The starting design is a 69-residue minibinder that lays its third strand along a strand of its target, DNA polymerase III from Rathayibacter.

Target sequence: MSLNFVSLDFETANAKRGSVIQIGVVRVIDGRVLTPFASFVTPPPGMGQFAPRNSAVHGMLPEQLIGAPDWPSILERLVRFADGLPIVAHNAQMERSVVEQASEAHGLVPPAFDYFCSLKLARGAYREEKSHSLAILSARIGLPSFAHHNAAADAVACANLVLNIARGWGVDDVRAMPVNWLMPRT

Starting binder: MDALERYRYLRRRDPRTGERYYALYDTEDGIIFFPPPDFDPSSPDDLAELASDIDEDDLDAEVLARIFR

The predicted pose of the binder on its target:
């Protein structure tokens, strides 16, 4: 299998899309899930307030961000890590909005990633399922789980979901899936 | 900073499964790497694969062996 992509997930402090506080990333090279990484992120100025709704999801505390790299440092690392590979995320519109808004808050031009939405892919592959949320779908179809509670867990789960679907269809290129899952350019 | 000062590891346990795993911390950049659950730090092949997967200039298999010692 020749499938090559980067799976990406963010956690946010509040409802502002640019309020990123954690990134989880993993590369998939030739269909093999490599070592994932996670990092805390200092959110852009004025976006750092922790909302209860978001905290109920990620379980993080503001003191965990002490000393965390800022968005420009994380973005530079992400661009190098991706190295021109397609970006995959579950509901990729959300992840694209994070990248765009955090970048704009720092006066940066967002990178020109190709974003592929694994939620769209899963809806095409598992048309009979009631829910295509990453957690529910992964559990229902018995995918391997990343057992650690960290920002990389959803990125790894997303990668494994895409690989499962690709293997089932006998597809070895993200761009050859029989579902249009590429996010339109803006 | 020297790689042996910059990188630290911890052994953790998944509270759901009881499975032990390594977390490799980049203490300068605040990044955490998660080797596979079956990663064996005494295996030269496992160290070489981890070094290649991380792809950091100051982390080769020999340096990783010293970090995980």
């Amino acid at each position: 299998m020749s499938l090559n992509f980067v799976s990406l997930d963010f956690e946010t402090a509040n409802a502002k899309r640019g309020s990123v506080i954690q990134i989880g990333v993993v590369r998939v090279i030739d269909g093999r899930v490599l070592t994932p990484f996670a990092s805390f992120v200092t959110p852009p100025p004025g976006m750092g307030q922790f909302a209860p709704r978001n905290s109920a999801v990620h379980g993080m505390l503001p003191e965990q961000l002490i000393g965390a790299p800022d968005w420009p440092s994380i973005l530079e690392r992400l661009v190098r890590f991706a190295d021109g590979l397609p970006i995959v995320a579950h509901n990729a519109q959300m992840e694209r909005s994070v990248v765009e808004q955090a970048s704009e808050a720092h006066g940066l031009v967002p990178p020109a990633f190709d974003y592929f939405c694994s939620l769209k892919l899963a809806r095409g592959a598992y048309r009979e399922e009631k829910s295509h949320s990453l957690a529910i779908l992964s559990a229902r179809i018995g995918l391997p789980s990343f057992a650690h509670h960290n920002a990389a867990a959803d990125a790894v789960a997303c990668a494994n979901l895409v690989l499962n679907i690709a293997r089932g269809w006998g597809v070895d290129d993200v761009r050859a899936m029989p579902v249009n899952w590429l996010m339109p350019r803006t | 900073m020297d790689a042996l000062e910059r990188y630290r590891y911890l052994r953790r346990r998944d509270p759901r499964t009881g499975e032990r795993y390594y977390a490799l911390y980049d203490t300068e950049d605040g990044i955490i790497f998660f080797p596979p659950p079956d990663f064996d730090p005494s295996s030269p092949d496992d160290l070489a694969e981890l070094a290649s997967d991380i792809d950091e200039d100051d982390l080769d298999a020999e340096v990783l062996a010293r970090i995980f010692r």

Binder Ile32 and Phe34 make backbone hydrogen bonds to target Ala38 and Pro36. Around this pairing, the binder's helix rests on target Thr35, its first two strands reach target Ala147 and His148, and acidic loop residues meet target Arg77. All structures and effects on binding described here are computed estimates, not measurements. Each variant carries replacements in the binder and is compared with the parent, the best design so far.

The first variant combines p.Tyr21Ala and p.Asp53Lys. Tyr21 packs on target His148, while helical Asp53 hydrogen-bonds to target Arg27 and Thr35 and pairs with target Arg32. The variant is predicted to impair binding. It has no reliable pose; losing a ring and putting a positive charge near arginines could both contribute.

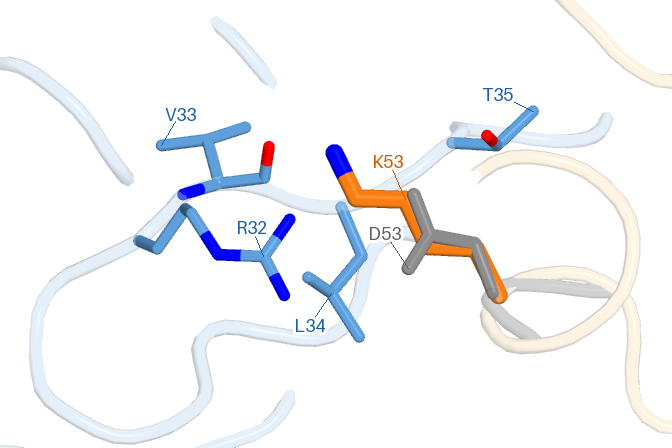
Replacement p.Asp53Lys, overlaid on the parent's pose near target Arg32 and Thr35, with the old side chain gray, the new orange and target residues blue. Each close-up shows one of several predicted models, with close polar atoms joined by dashes; a bond that most other predictions lack is treated as absent in the text.

Next, p.Gly30Met, p.Ile32Leu and p.Phe34His alter the pairing strand and the loop after it. Gly30 grazes target Ser39, Ile32 bonds to target Ala38, and Phe34 packs on target Pro36 and His148. Together they are predicted to impair binding. The binder is not placed with confidence, perhaps because the strand pairing is disturbed.

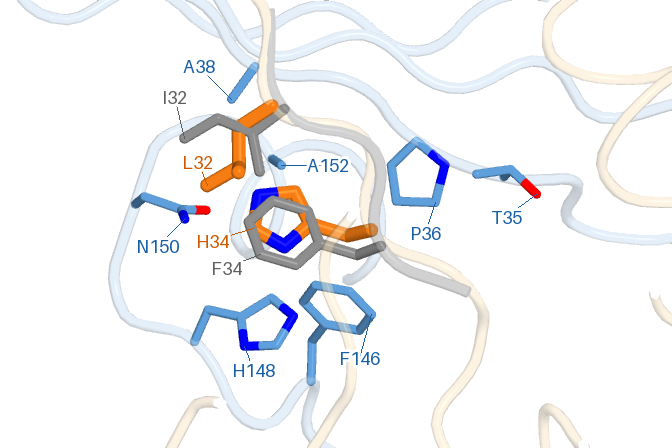
Replacements p.Phe34His and p.Ile32Leu near target Pro36, Ala38 and His148.

With p.Asp14Met and p.Arg16His, the residues replaced lie against target Ala147 and brush target His149, respectively. This pair is predicted to impair binding. No dependable pose emerges, and such modest contacts do little to explain why.

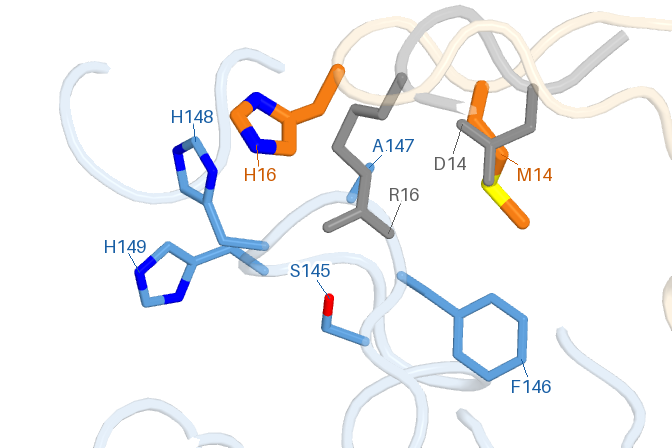
Replacements p.Asp14Met and p.Arg16His beside target Phe146 to His149.

Another variant joins p.Asp14Glu, at the same contact with target Ala147, to p.Pro35Arg, where the proline skims target Thr35. It is predicted to impair binding. The pose is again uncertain despite the retained charge at 14, so side-chain length or the lost proline may matter.

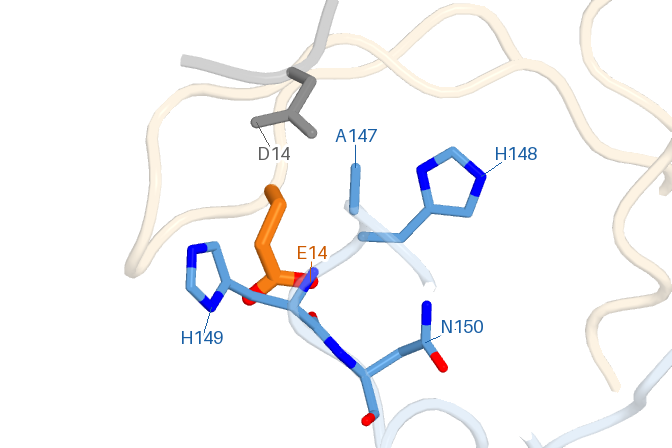
Replacement p.Asp14Glu, overlaid on the parent's pose near target Ala147 to Asn150.

In p.Tyr25His, p.Ile32Thr and p.Pro37Leu, only Ile32 has a steady target contact to begin with, its backbone bond to Ala38. The combination is predicted to improve binding greatly and becomes the parent. Thr32, β-branched and suited to a strand, keeps that bond. Leu37 now packs on target Ala147, and binder Glu56 gains a salt bridge to target Arg80. The added nonpolar contact plausibly helps, though no replacement is tested alone.

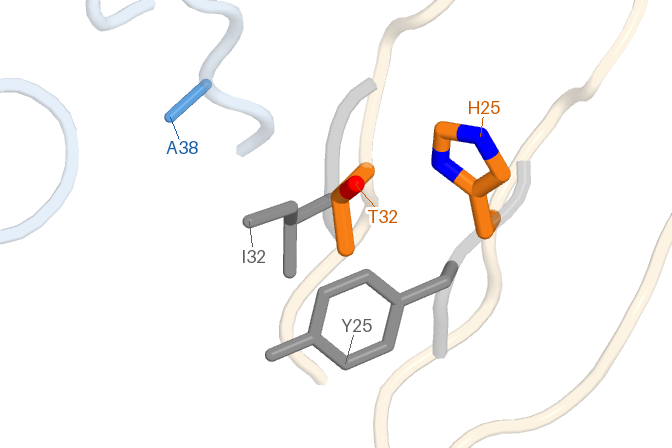
Replacements p.Ile32Thr and p.Tyr25His, shown with target Ala38.

The set p.Pro35Gly, p.Leu37Pro, p.Glu49Arg and p.Asp55Gly alters light contacts with target Thr35 and Arg27 (Pro35 and Asp55), the packing of Leu37, and Glu49's salt bridge to target Arg32. It is predicted to impair binding severely. Positions 35, 37 and 55 lose contact, Arg49 faces a like charge, and binder Gly30 loses its backbone bond to target Ser39. Lost packing and looser loops are possible causes.

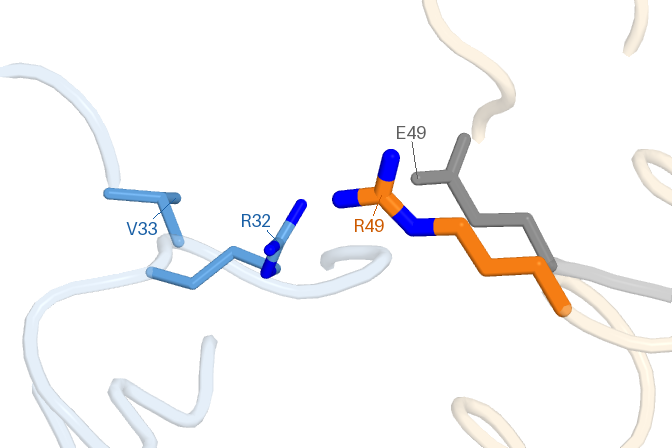
Replacement p.Glu49Arg near target Arg32 and Val33.

Replacements p.Pro35Glu, p.Glu49Asp and p.Asp53Tyr affect the proline beside target Thr35 and both acids paired with target Arg32. They are predicted to impair binding sharply. No trustworthy pose remains; a bulky tyrosine probably cannot reproduce Asp53's hydrogen bonds to target Arg27 and Thr35.

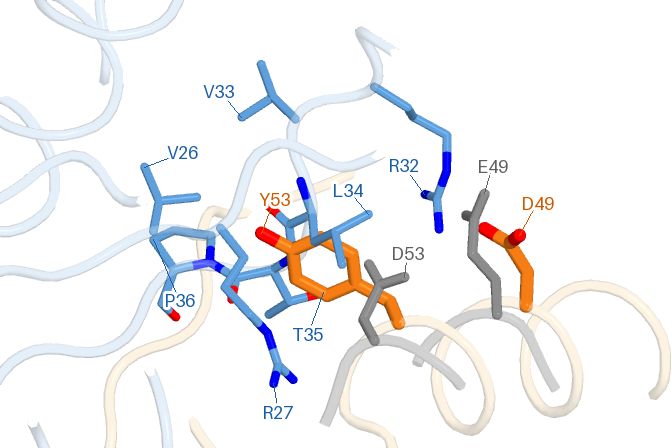
Replacements p.Asp53Tyr and p.Glu49Asp, overlaid on the parent's pose near target Arg27, Arg32 and Thr35.

In the parent, binder Arg16 hydrogen-bonds to target His149, and binder Phe33 packs on target Thr35 and Phe37. Introducing p.Arg16Ala and p.Phe33Trp is predicted to improve binding, and both carry forward. Ala16 keeps only a packing contact, while Trp33 also reaches target Phe81. The larger ring probably fills this aromatic patch better.

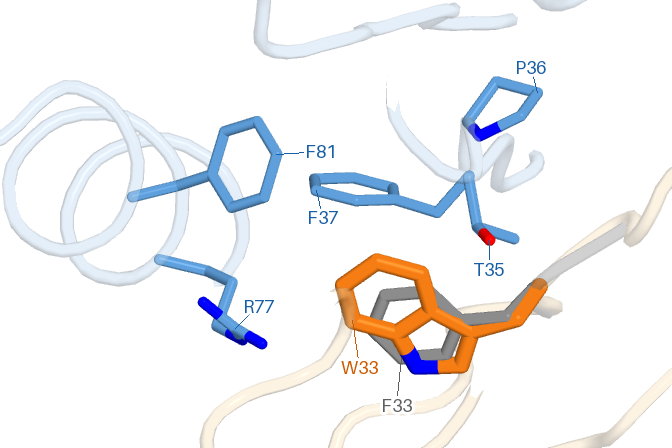
Replacement p.Phe33Trp among target Thr35, Phe37 and Phe81.

The pair p.Phe34Asn and p.Pro35Leu replaces a ring now packed on target Ala38 and His148, along with the adjacent, lightly touching proline. It is predicted to impair binding heavily. The pose shifts, Asn34 makes its backbone bond to target Ala38 instead of Pro36, and contacts with target His148 and His149 disappear. The ring and proline may hold the strand in register.

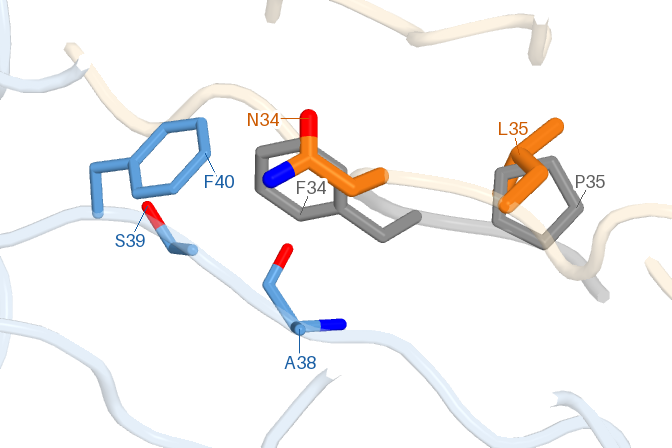
Replacements p.Phe34Asn and p.Pro35Leu near target Ala38 to Phe40, with the old binder overlaid on the new pose.

Replacements p.Ala16Gly, p.Trp33Tyr and p.Leu37Ile change residues packed on target His149, Phe81 and Ala147, respectively. This variant is predicted to impair binding greatly. Tyr33 hydrogen-bonds to target Arg77 but misses Phe81, and Gly16 and Ile37 only graze their partners. The new polar bond seems not to repay the lost packing.

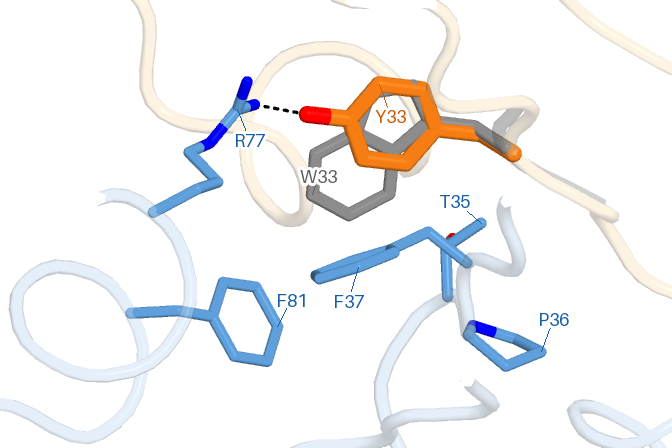
Replacement p.Trp33Tyr near target Phe37, Arg77 and Phe81.

With p.Tyr21His and p.Glu56Ala, the binder exchanges a ring on target His148 and an acid bridging target Arg77 and Arg80. Predicted binding is essentially unchanged, and the parent stays. Neither new residue makes steady contact, and binder Asp14 and Ala16 let go of target His149. These interactions appear dispensable here.

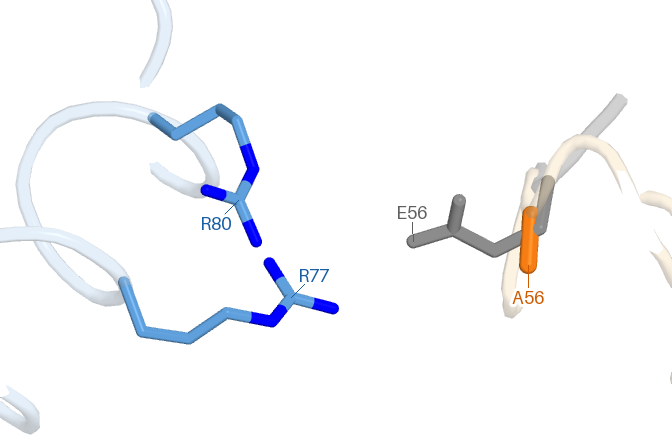
Replacement p.Glu56Ala near target Arg77 and Arg80.

Next come p.Trp33Ile, at the aromatic patch, and p.Glu49Asp, at the salt bridge to target Arg32. The two are predicted to impair binding severely. The binder finds no convincing pose, plausibly because isoleucine cannot span target Phe37 and Phe81, though the shorter acid may contribute.

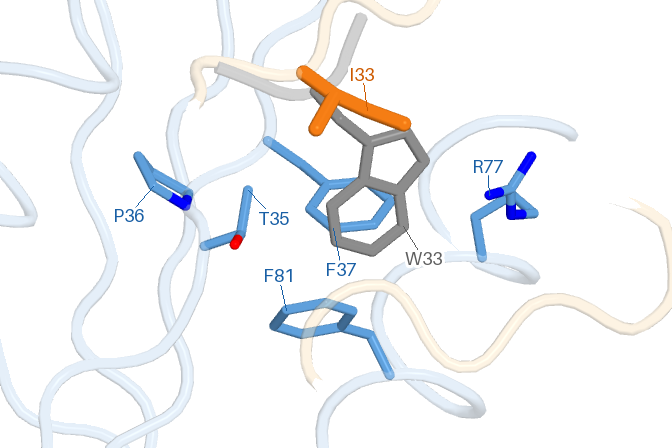
Replacement p.Trp33Ile near target Thr35, Phe37 and Phe81.

In p.Asp29Leu and p.Thr32Asn, the old residues supply a salt bridge to target Arg77 and the backbone bond to target Ala38. The variant is predicted to impair binding sharply. Asn32 keeps the bond, but Leu29 only brushes target Pro69 and Arg77. Losing the charge pair, or asparagine's weaker preference for strands, could be responsible.

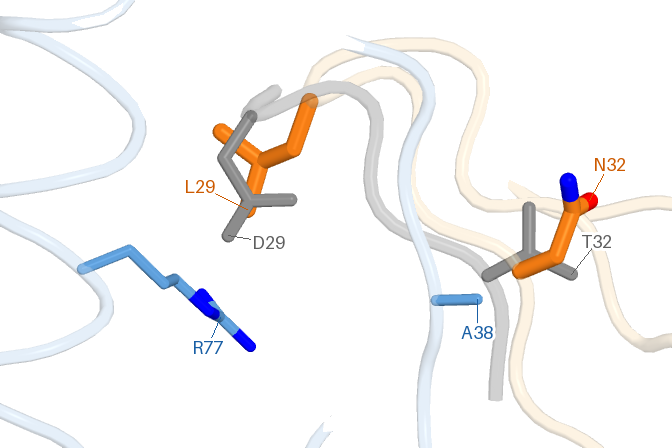
Replacements p.Thr32Asn and p.Asp29Leu near target Ala38 and Arg77.

A broader variant carries p.Tyr21Trp, p.Ile31Val, p.Glu49Gln and p.Leu50Ala, whose old residues contact target His148, Phe37, Arg32 and Thr35, respectively. It is predicted to impair binding heavily. Trp21 and Val31 keep their packing, but Gln49 forms no salt bridge and Ala50 falls short of target Thr35. A less well seated binder helix may be the cause.

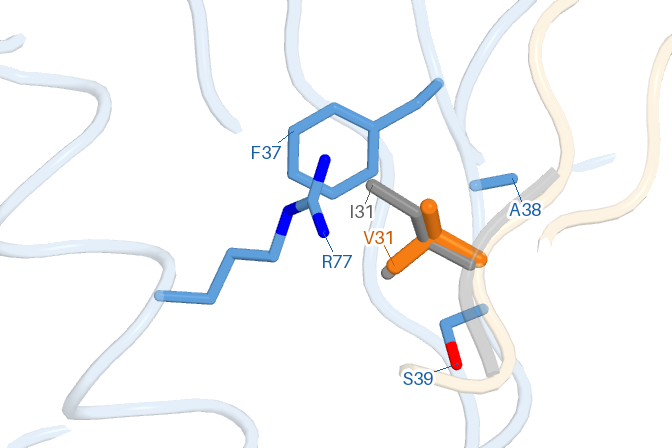
Replacement p.Ile31Val near target Phe37, Ser39 and Arg77.

The set p.Ala16Arg, p.Asp29Glu, p.Ser42Gly and p.Glu49Arg changes packing on target His149, salt bridges to target Arg77 and Arg32, and a serine with no steady contact. It is predicted to improve binding and becomes the parent. Arg16 regains its hydrogen bond, the longer Glu29 reaches both target Arg77 and Arg80, and binder Trp33 adds packing on target Pro36. These gains may outweigh placing Arg49 near target Arg32, so that repulsion alone is unlikely to explain the earlier p.Glu49Arg result.

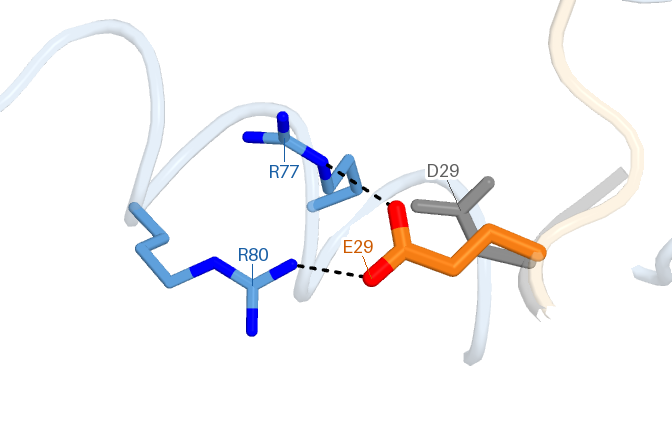
Replacement p.Asp29Glu near target Arg77 and Arg80.

Replacements p.Ile31Met, p.Phe34Leu, p.Arg49Trp and p.Leu50His alter residues next to target Phe37, His148, Arg32 and Thr35, respectively. They are predicted to impair binding greatly. Met31 extends to target Ile74 and Arg77, and Leu34 keeps its contacts, but Trp49 and His50 merely skim target Thr35. Binder Asp53 loses its bond to target Arg27, again suggesting a poorly seated helix.

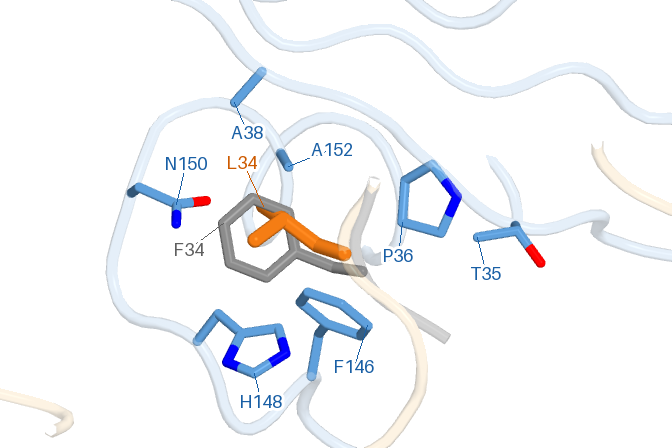
Replacement p.Phe34Leu near target Pro36, Ala38 and His148.

The best design carries p.Tyr25His, p.Asp29Glu, p.Ile32Thr, p.Phe33Trp, p.Pro37Leu, p.Ser42Gly and p.Glu49Arg. It has a confidently modelled interface and is predicted to bind far better than the start.

Final binder: MDALERYRYLRRRDPRTGERYYALHDTEEGITWFPPLDFDPGSPDDLARLASDIDEDDLDAEVLARIFR

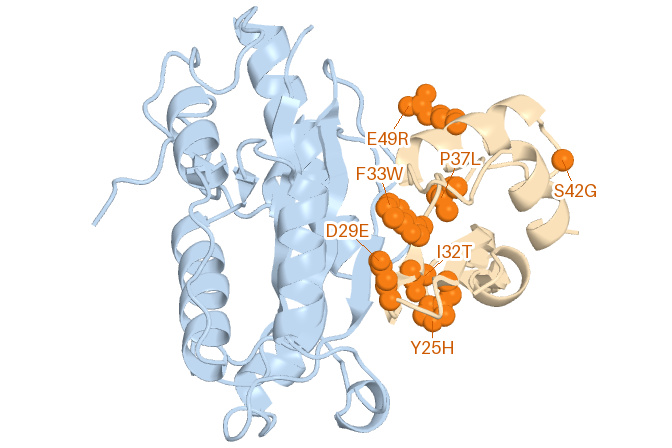
The final complex, with the target pale blue, the binder pale orange and side chains that differ from the start as orange spheres.

The predictions favor a binder strand paired with target Pro36 to Ser39, with glycine at binder position 30 and β-branched residues at 31 and 32. Around it they favor tryptophan at 33 over target Phe37 and Phe81, phenylalanine at 34 on target His148, and leucine at 37 on target Ala147. Glutamate at 29 suits target Arg77 and Arg80, while Leu50 and Asp53 seat the binder helix at target Thr35 and Arg27. Binder positions 16 and 56 appear more forgiving, and 49 need not be acidic.

Because replacements come in groups, these preferences are inferences. The predictions argue against shrinking the ring at binder position 33, removing the acid at 29, or replacing binder Phe34, Pro35, Leu37, Leu50 or Asp53.